The target was a bacterial glycosyl hydrolase 115 C-terminal domain-containing protein, with the sequence: MARSDFNYIPVNHEFTVNSPVFETDFRVELASGQSLAEDPGYLLITVRSVDTASHRIQINGQDLSGFDIPEAPGDSNAWLTYMDRIQPNVLRGGTNNLQITRVGNDNFLVKDMVIHWREAP

The starting design was a 64-residue minibinder: DNVGTVEEDGNTLTIATSEFDFKLEFSEINGEKVVTLYRKPKSSPSDEFTRLATAPEEEGRIYR

In silico complex, binder last:
Amino acid sequence: MARSDFNYIPVNHEFTVNSPVFETDFRVELASGQSLAEDPGYLLITVRSVDTASHRIQINGQDLSGFDIPEAPGDSNAWLTYMDRIQPNVLRGGTNNLQITRVGNDNFLVKDMVIHWREAP
Amino acid sequence: DNVGTVEEDGNTLTIATSEFDFKLEFSEINGEKVVTLYRKPKSSPSDEFTRLATAPEEEGRIYR
């Protein structure tokens, strides 16, 4: 059975016209003798003030979805957490790159992301 | 600081972050593999998590 693991990315970024991109590296630390399983991984993202479902999340240059971050319901100003699927073969052992890009005229905030993966012998 | 655990059976991952605790639970509904996301504010006096979403592992369908 594949085992789960994760890494935490302490994003704390306000996306505006003057700060439209957040980019960072993160580690996928595989246990000894393990490789990434064929199962999908999951990204957790906590956001606020998203008015349009247009912003992009890329891992290793691959879009997870063009509209992963849904609009906030109603006029909520709460921190909302969403989950997106990371397709197999997107993550790699060792160093990976995360990029979040503001698209359109929508300012929003991101706090804390989690990258989950599964590994097997 | 962030602290996470993986349950012994590998079906549940619990993750602590600055303001929230999260849980991912892997299970089956009607023979379909699904993942369920839970969240609890750290400030909550209760240990109860709120279910935020359930999705098929193979697809983007959402079970609420």

The site lay mainly on the target's strands. It offered hydrophobic and aromatic side chains (Phe6, Tyr8, Tyr42, Leu44, Met83, Val114, His116 and the loop residue Trp79), the hydroxyls of Thr46 and Thr81, and charges at Arg85, Lys111, Asp112 and Arg118. The binder met it with five strands and their loops. All structures and binding effects were computed, not measured. Each mutant was compared with the best design up to that point, called the parent sequence.

## Mutant 1

With binder Asn2 to Asp and Leu37 to Ile, the predicted binding outlook was strongly negative. No reliable complex emerged. Asn2 had rested on target Tyr8, and Leu37 on Leu44 and Met83. The added charge or the branching nearer the backbone may have spoiled the fit.

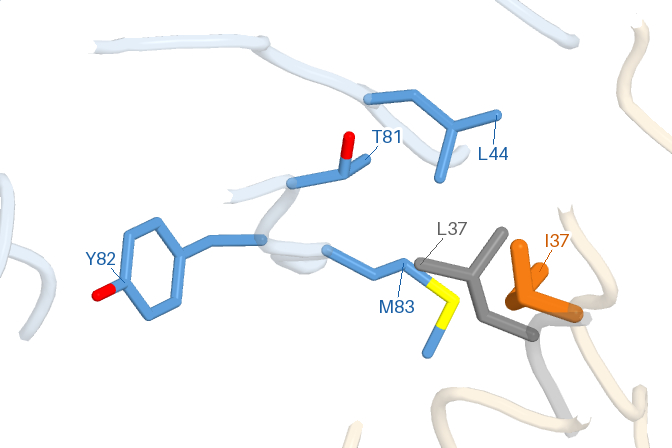
Leu37 to Ile near target Leu44 and Met83, with the old side chain in gray, the new in orange and target residues in blue. Each close-up shows one of several predicted models, with close polar atoms joined by dashes; a bond that most other predictions lack is treated as absent in the text.

## Mutant 2

Predicted engagement by the mutant carrying Leu24 to Phe, Phe26 to Leu and Arg39 to Lys waned sharply, leaving its placement uncertain. Leu24 had touched target His116, while Phe26 covered Tyr42, His116 and Arg118. Arg39 had hydrogen-bonded to Thr81 and the Trp79 backbone, a bridge that lysine's single amine would probably struggle to reproduce.

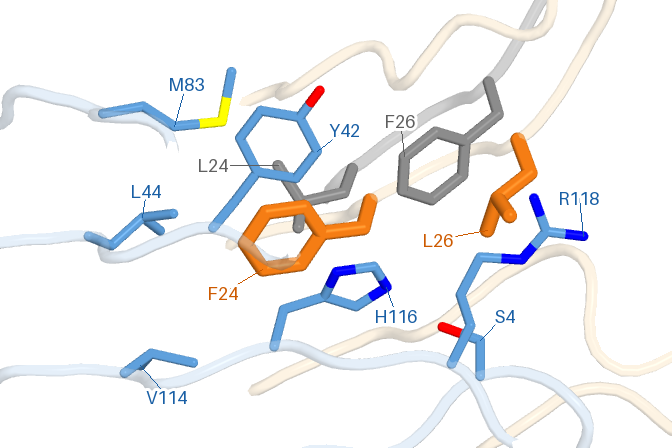
Leu24 to Phe and Phe26 to Leu near target Tyr42, His116 and Arg118.

## Mutant 3

Once the binder acquired Phe22 to Gly, Arg39 to Lys and Glu58 to Asp, the complex was expected to be far less stable. It could not be modelled convincingly. Glycine removed the ring that lay on target Leu44 and Thr81, and tends to destabilize strands. Arg39's hydrogen bonds were again at risk, whereas Glu58 had only grazed Arg85.

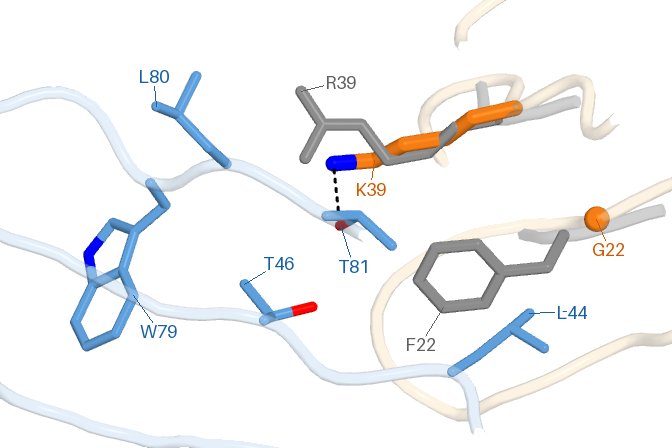
Arg39 to Lys and Phe22 to Gly near target Leu44, Trp79 and Thr81.

## Mutant 4

In the mutant with Leu13 to Phe, Phe26 to Gln and Leu52 to Val, the predicted interaction was greatly weakened. No dependable binding mode was found. A ring may have crowded Leu13's place against target Phe6 and His116, glutamine gave up Phe26's aromatic face, and valine had less reach toward Thr81.

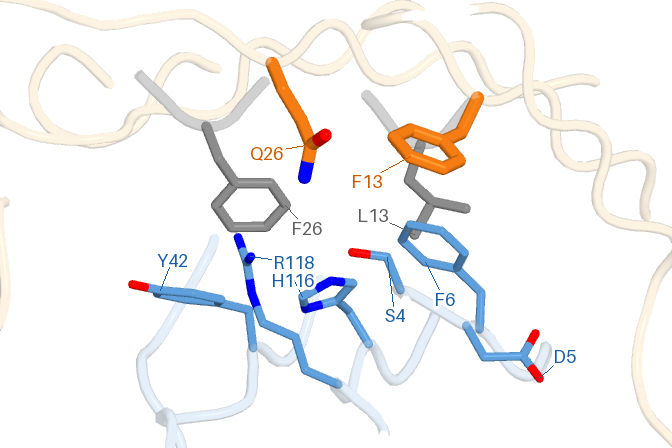
Leu13 to Phe and Phe26 to Gln near target Phe6, Tyr42 and His116.

## Mutant 5

For Ser18 to His, Leu52 to Arg and Glu57 to Tyr, the computed outlook was very unfavorable, with no trustworthy pose. Ser18 had hydrogen-bonded to target Asp112, and Leu52 had leaned on Thr81. Tyrosine could not supply the charge for Glu57's salt bridge with target Arg118, one plausible cause among several.

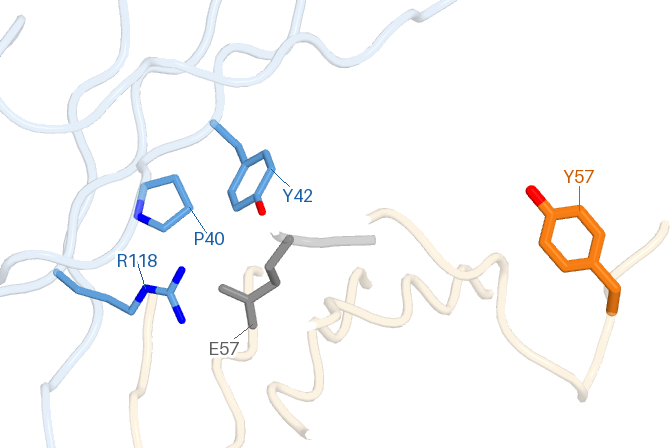
Glu57 to Tyr near target Tyr42 and Arg118, superposed on the parent's pose.

## Mutant 6

Modelled engagement by the mutant with Val6 to Gln, Val35 to Arg and Glu57 to Gln fell steeply. Its docking was unresolved. Val6 had contacted target Ser4, and Val35 had sat against Tyr42 and Met83. Arginine put a long, charged chain on that hydrophobic patch while Glu57 lost its charge, a likely poor combination near target Arg85 and Arg118.

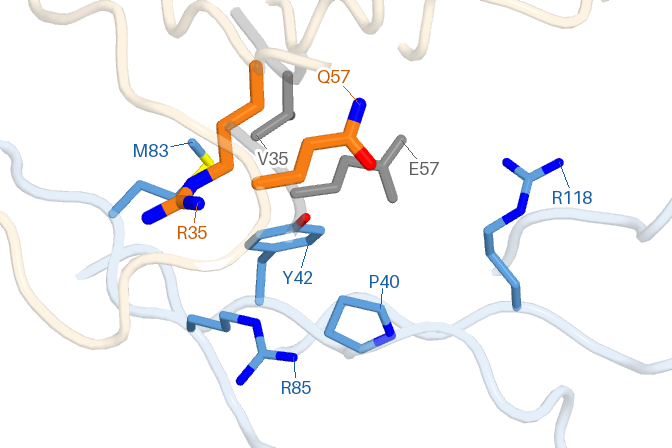
Glu57 to Gln and Val35 to Arg near target Tyr42, Met83 and Arg118.

## Mutant 7

Given Glu19 to Tyr and Glu57 to Leu, the complex was predicted to be much less stable. No credible arrangement remained. These binder loop residues had formed salt bridges with target Lys111 and Arg118, respectively, so removing both acids probably cost the binder its electrostatic anchors.

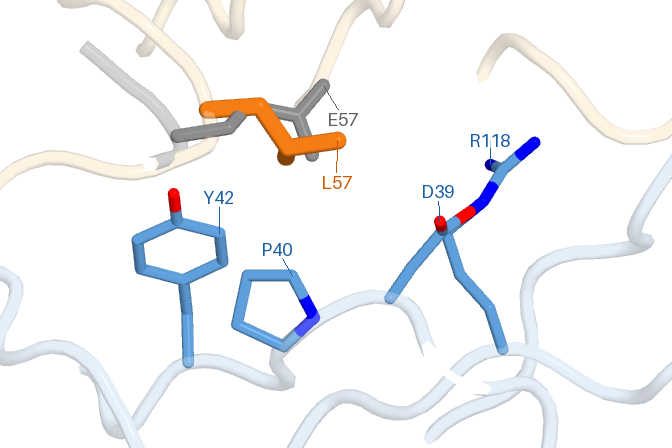
Glu57 to Leu near target Tyr42 and Arg118.

## Mutant 8

In the mutant with Glu19 to Leu and Phe20 to Leu, the modelled interaction was weakened. Leu19 lay against target Trp79 and Lys111 but formed no salt bridge. Phe20 had packed against Thr46 and Trp79, whereas Leu20 only skimmed Thr46 and Thr81. Binder Arg39 also lost its hydrogen bonds. New links from binder Lys33 to Asp39 and from the Ser18 backbone to Asp112 apparently did not compensate.

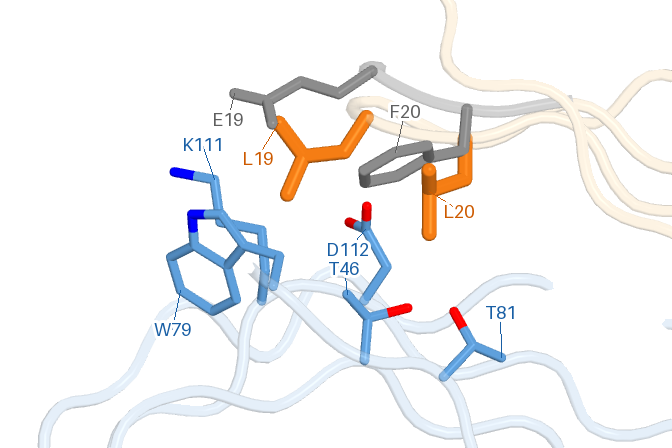
Glu19 to Leu and Phe20 to Leu near target Thr46, Trp79 and Lys111.

## Mutant 9

With Leu13 to Arg and Phe20 to Glu, the predicted outlook was strongly negative, and the binder had no well-defined position. Both substitutions put charges where hydrophobic side chains had met target rings, at Phe6 and His116 for Leu13 and at Trp79 for Phe20. Burying those charges was probably costly.

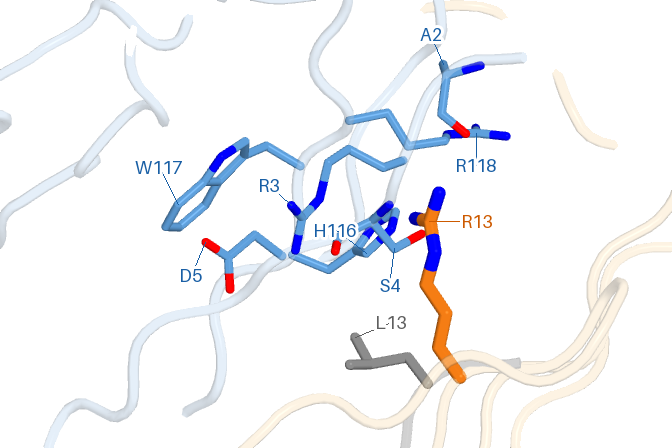
Leu13 to Arg near target Ser4, His116 and Arg118, superposed on the parent's pose.

## Mutant 10

Predicted engagement by the mutant with Glu19 to Asp and Tyr63 to Arg intensified. The shorter acid kept both the packing and the salt bridge with target Lys111. Binder position 63 made no lasting contact before or after, and Thr17 lost its hydrogen bond to target Asp112, so the contacts did not explain the gain. Both substitutions entered the parent sequence.

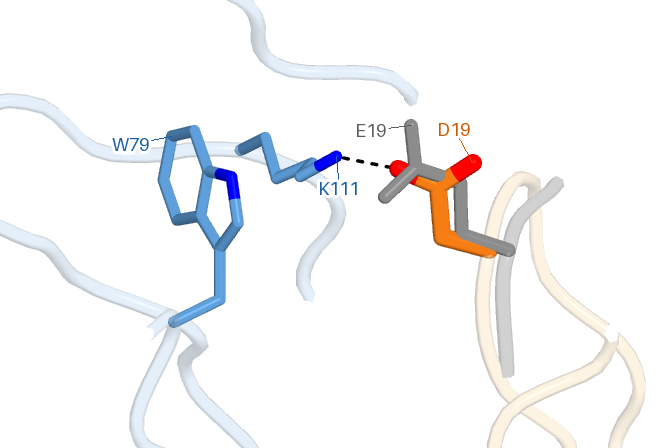
Glu19 to Asp near target Trp79 and Lys111.

## Mutant 11

Once the binder acquired Phe20 to Ile and Phe22 to Arg, the complex was expected to be far less stable. No pose could be trusted. The rings had covered target Trp79 and the Leu44 and Thr81 patch, respectively. Isoleucine offered less surface, and arginine's charge probably suited Leu44 poorly.

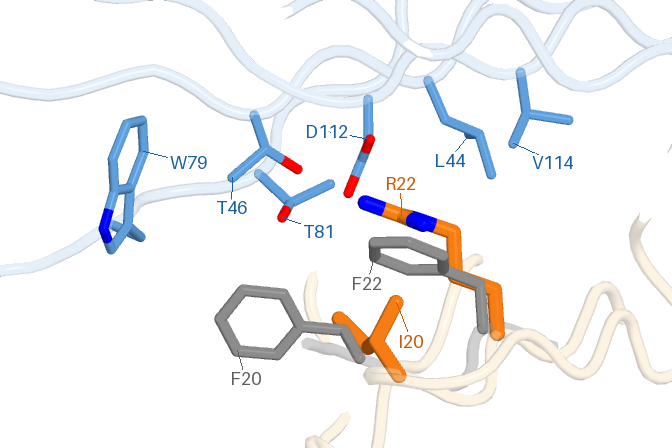
Phe22 to Arg and Phe20 to Ile near target Leu44, Trp79 and Thr81, superposed on the parent's pose.

## Mutant 12

In the mutant with Val6 to Ala and Leu37 to Met, the computed interaction was weakened. Ala6 lost valine's marginal contact with target Ser4. Met37 kept Leu44 and Met83 and also reached Thr81 and Tyr82, while binder Leu24 gained Leu44 and Glu59 gained Arg85. However, binder Leu52 left Thr81, and Glu57 approached target Asp39, where repulsion between the acids may have offset the extra packing.

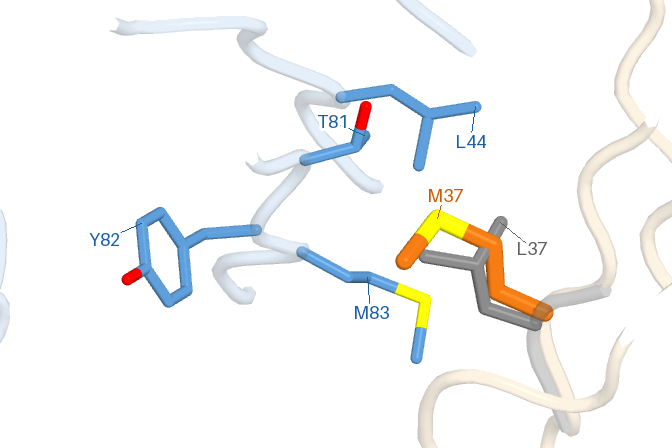
Leu37 to Met near target Leu44, Thr81, Tyr82 and Met83.

## Mutant 13

For Leu13 to Tyr and Ile15 to Leu, the computed outlook was very unfavorable. The model gave no convincing complex. These strand neighbors had shared target Phe6, with Leu13 also touching His116 and Ile15 touching Val114. Enlarging one and reshaping the other may have disrupted a close fit.

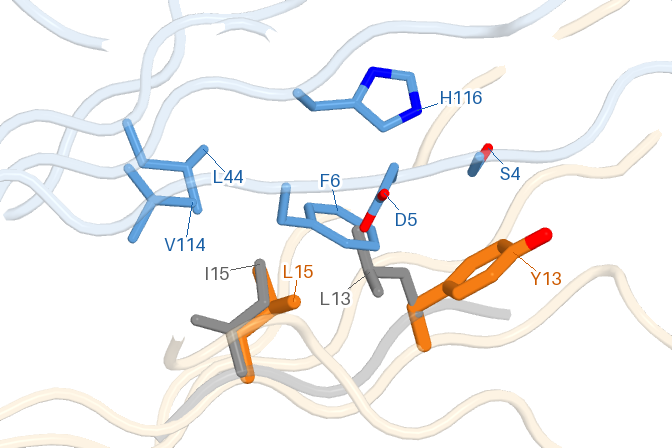
Leu13 to Tyr and Ile15 to Leu near target Phe6, Val114 and His116.

## Mutant 14

Modelled engagement by the mutant with Leu13 to Ile and Phe22 to Pro dropped sharply, without a reliable pose. Isoleucine changed the shape presented to target Phe6 and His116. Proline removed the ring covering Leu44 and Thr81 and, lacking a backbone amide hydrogen, may have distorted the binder's third strand.

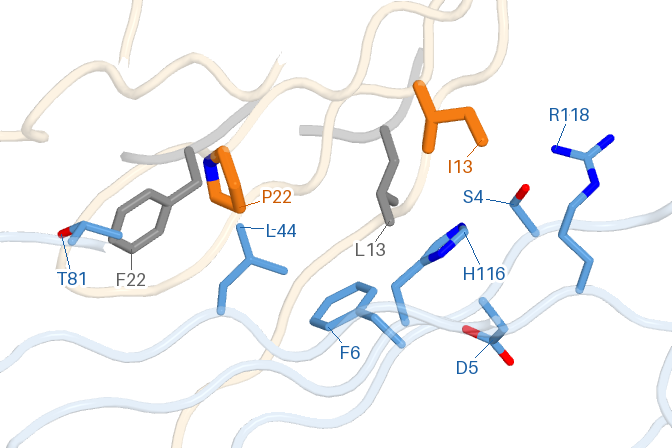
Leu13 to Ile and Phe22 to Pro near target Phe6, Leu44 and Thr81.

## Mutant 15

Given Asp1 to Glu and Leu37 to Ile, the complex was predicted to be much less stable. Neither acid at position 1 held a target contact. Ile37 still met target Leu44 and Met83, and binder Leu24 gained Leu44, so the contacts offered no explanation. Ile37 had now appeared in two poor mutants, though never alone.

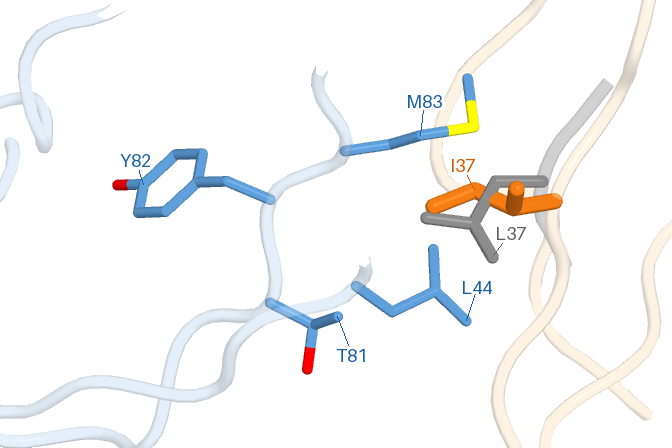
Leu37 to Ile near target Leu44 and Met83.

## Mutant 16

In the mutant with Leu13 to Ile and Glu59 to Pro, the predicted interaction was greatly weakened. Ile13 rested on target Ser4 instead of Phe6 and His116. Pro59 brushed Arg85 as glutamate had, but binder Glu57 lost its hydrogen bond to Tyr42 and its backbone bond to Arg85. Either the lost ring contacts or a reshaped loop could have been responsible.

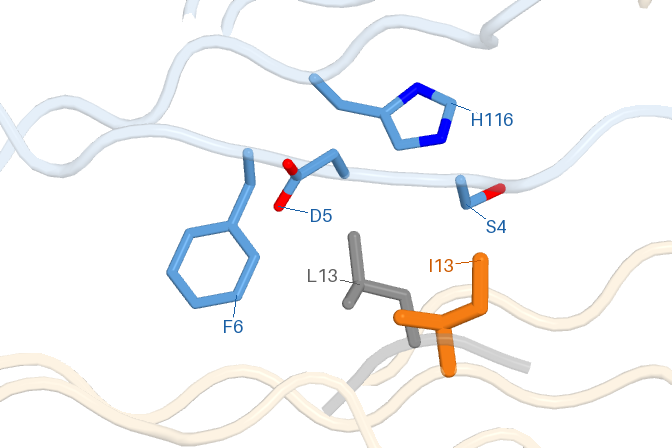
Leu13 to Ile near target Ser4, Phe6 and His116.

## Mutant 17

With Val3 to Ser and Val6 to Gln, the predicted outlook was positive. Ser3 gave up a faint contact with target Phe6. Where Val6 had only grazed target Ser4, the longer Gln6 hydrogen-bonded to its backbone and packed against Phe6, plausibly securing the binder's first strand. This suggested that mutant 6 had suffered from its other substitutions. Ser3 and Gln6 joined the parent sequence.

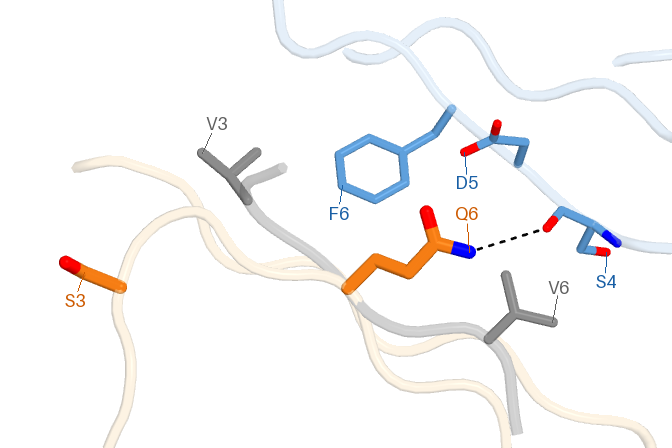
Val6 to Gln and Val3 to Ser near target Ser4 and Phe6, with the parent superposed on the mutant's pose.

## Mutant 18

Predicted engagement by the mutant with Asn2 to His, Gly4 to Leu and Phe22 to Tyr intensified. Positions 2 and 4 had lacked stable contacts in the parent sequence. Now His2 lay on target Phe6 and Tyr8, and Leu4 on Ser4, Asp5 and Phe6. Tyr22 kept Leu44 and Thr81, reached Val114 and hydrogen-bonded to Thr46, as suited a ring with a hydroxyl tip.

Together these gains seemed to outweigh the loss of binder Leu13's contact with Phe6 and Ser18's hydrogen bonds to Tyr8 and Asp112. All three substitutions were carried forward.

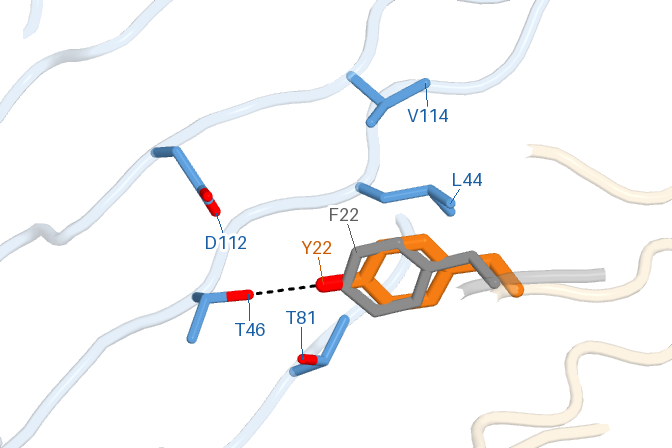
Phe22 to Tyr near target Leu44, Thr46, Thr81 and Val114.

## Mutant 19

Once the binder acquired Thr12 to Ile and Glu59 to Asp, the complex was expected to be about as stable as before. Neither position held a persistent target contact in either form, consistent with the neutral result. The parent sequence was retained.

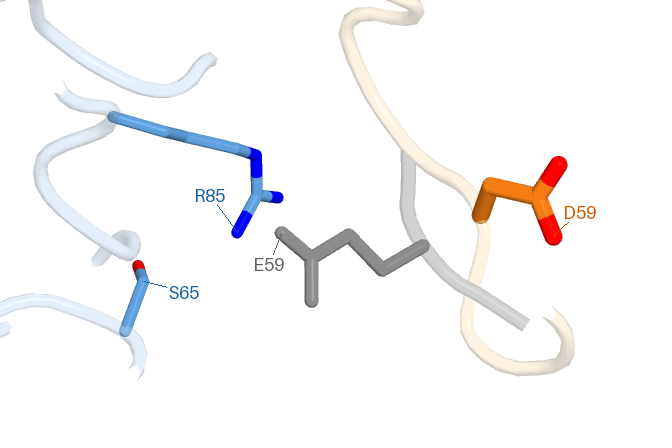
Glu59 to Asp near target Ser65 and Arg85.

## The resulting design

The best design was mutant 18: DHSLTQEEDGNTLTIATSDFDYKLEFSEINGEKVVTLYRKPKSSPSDEFTRLATAPEEEGRIRR

It carried Asn2 to His, Val3 to Ser, Gly4 to Leu, Val6 to Gln, Glu19 to Asp, Phe22 to Tyr and Tyr63 to Arg. It was predicted to bind far better than the starting design, and its interface was modelled with confidence.

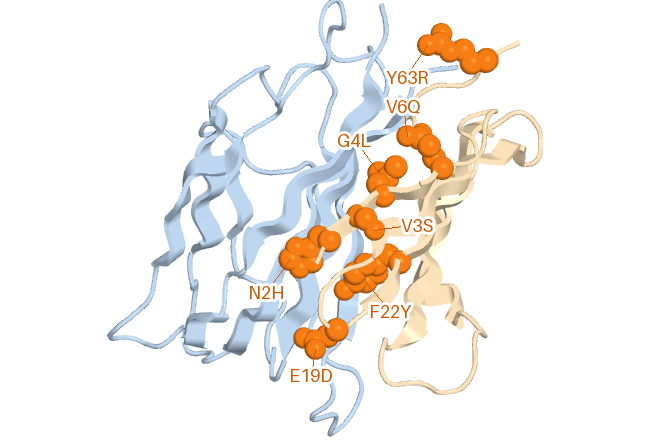
The final complex, with the target in pale blue, the binder in pale orange and side chains that differ from the start as orange spheres.

## What the predictions favored

The predictions favored a largely hydrophobic strand face with polar anchors around it, although substitutions always came in groups and individual roles remained inferences. Binder position 22 suited an aromatic ring over target Leu44 and Thr81, with tyrosine also reaching Thr46. Leu13, Ile15 and Leu24 covered target Phe6, Val114 and His116, while Phe26, Val35 and Leu37 covered Tyr42, Leu44 and Met83, and Leu52 met Thr81. On the first strand, His2, Leu4 and Gln6 supplied the reach to engage target Ser4, Phe6 and Tyr8.

The favored anchors were an acid at binder position 19 for target Lys111, Glu57 for Tyr42, Arg85 and Arg118, and Arg39 for Thr81 and the Trp79 backbone. The predictions argued against removing those charges, charging the hydrophobic face, or putting glycine or proline at position 22. Every mutant that replaced binder Leu13, Phe20, Phe26, Leu37 or Arg39 fared worse, even with a chemically similar side chain, although Phe20 was not among the final contacts.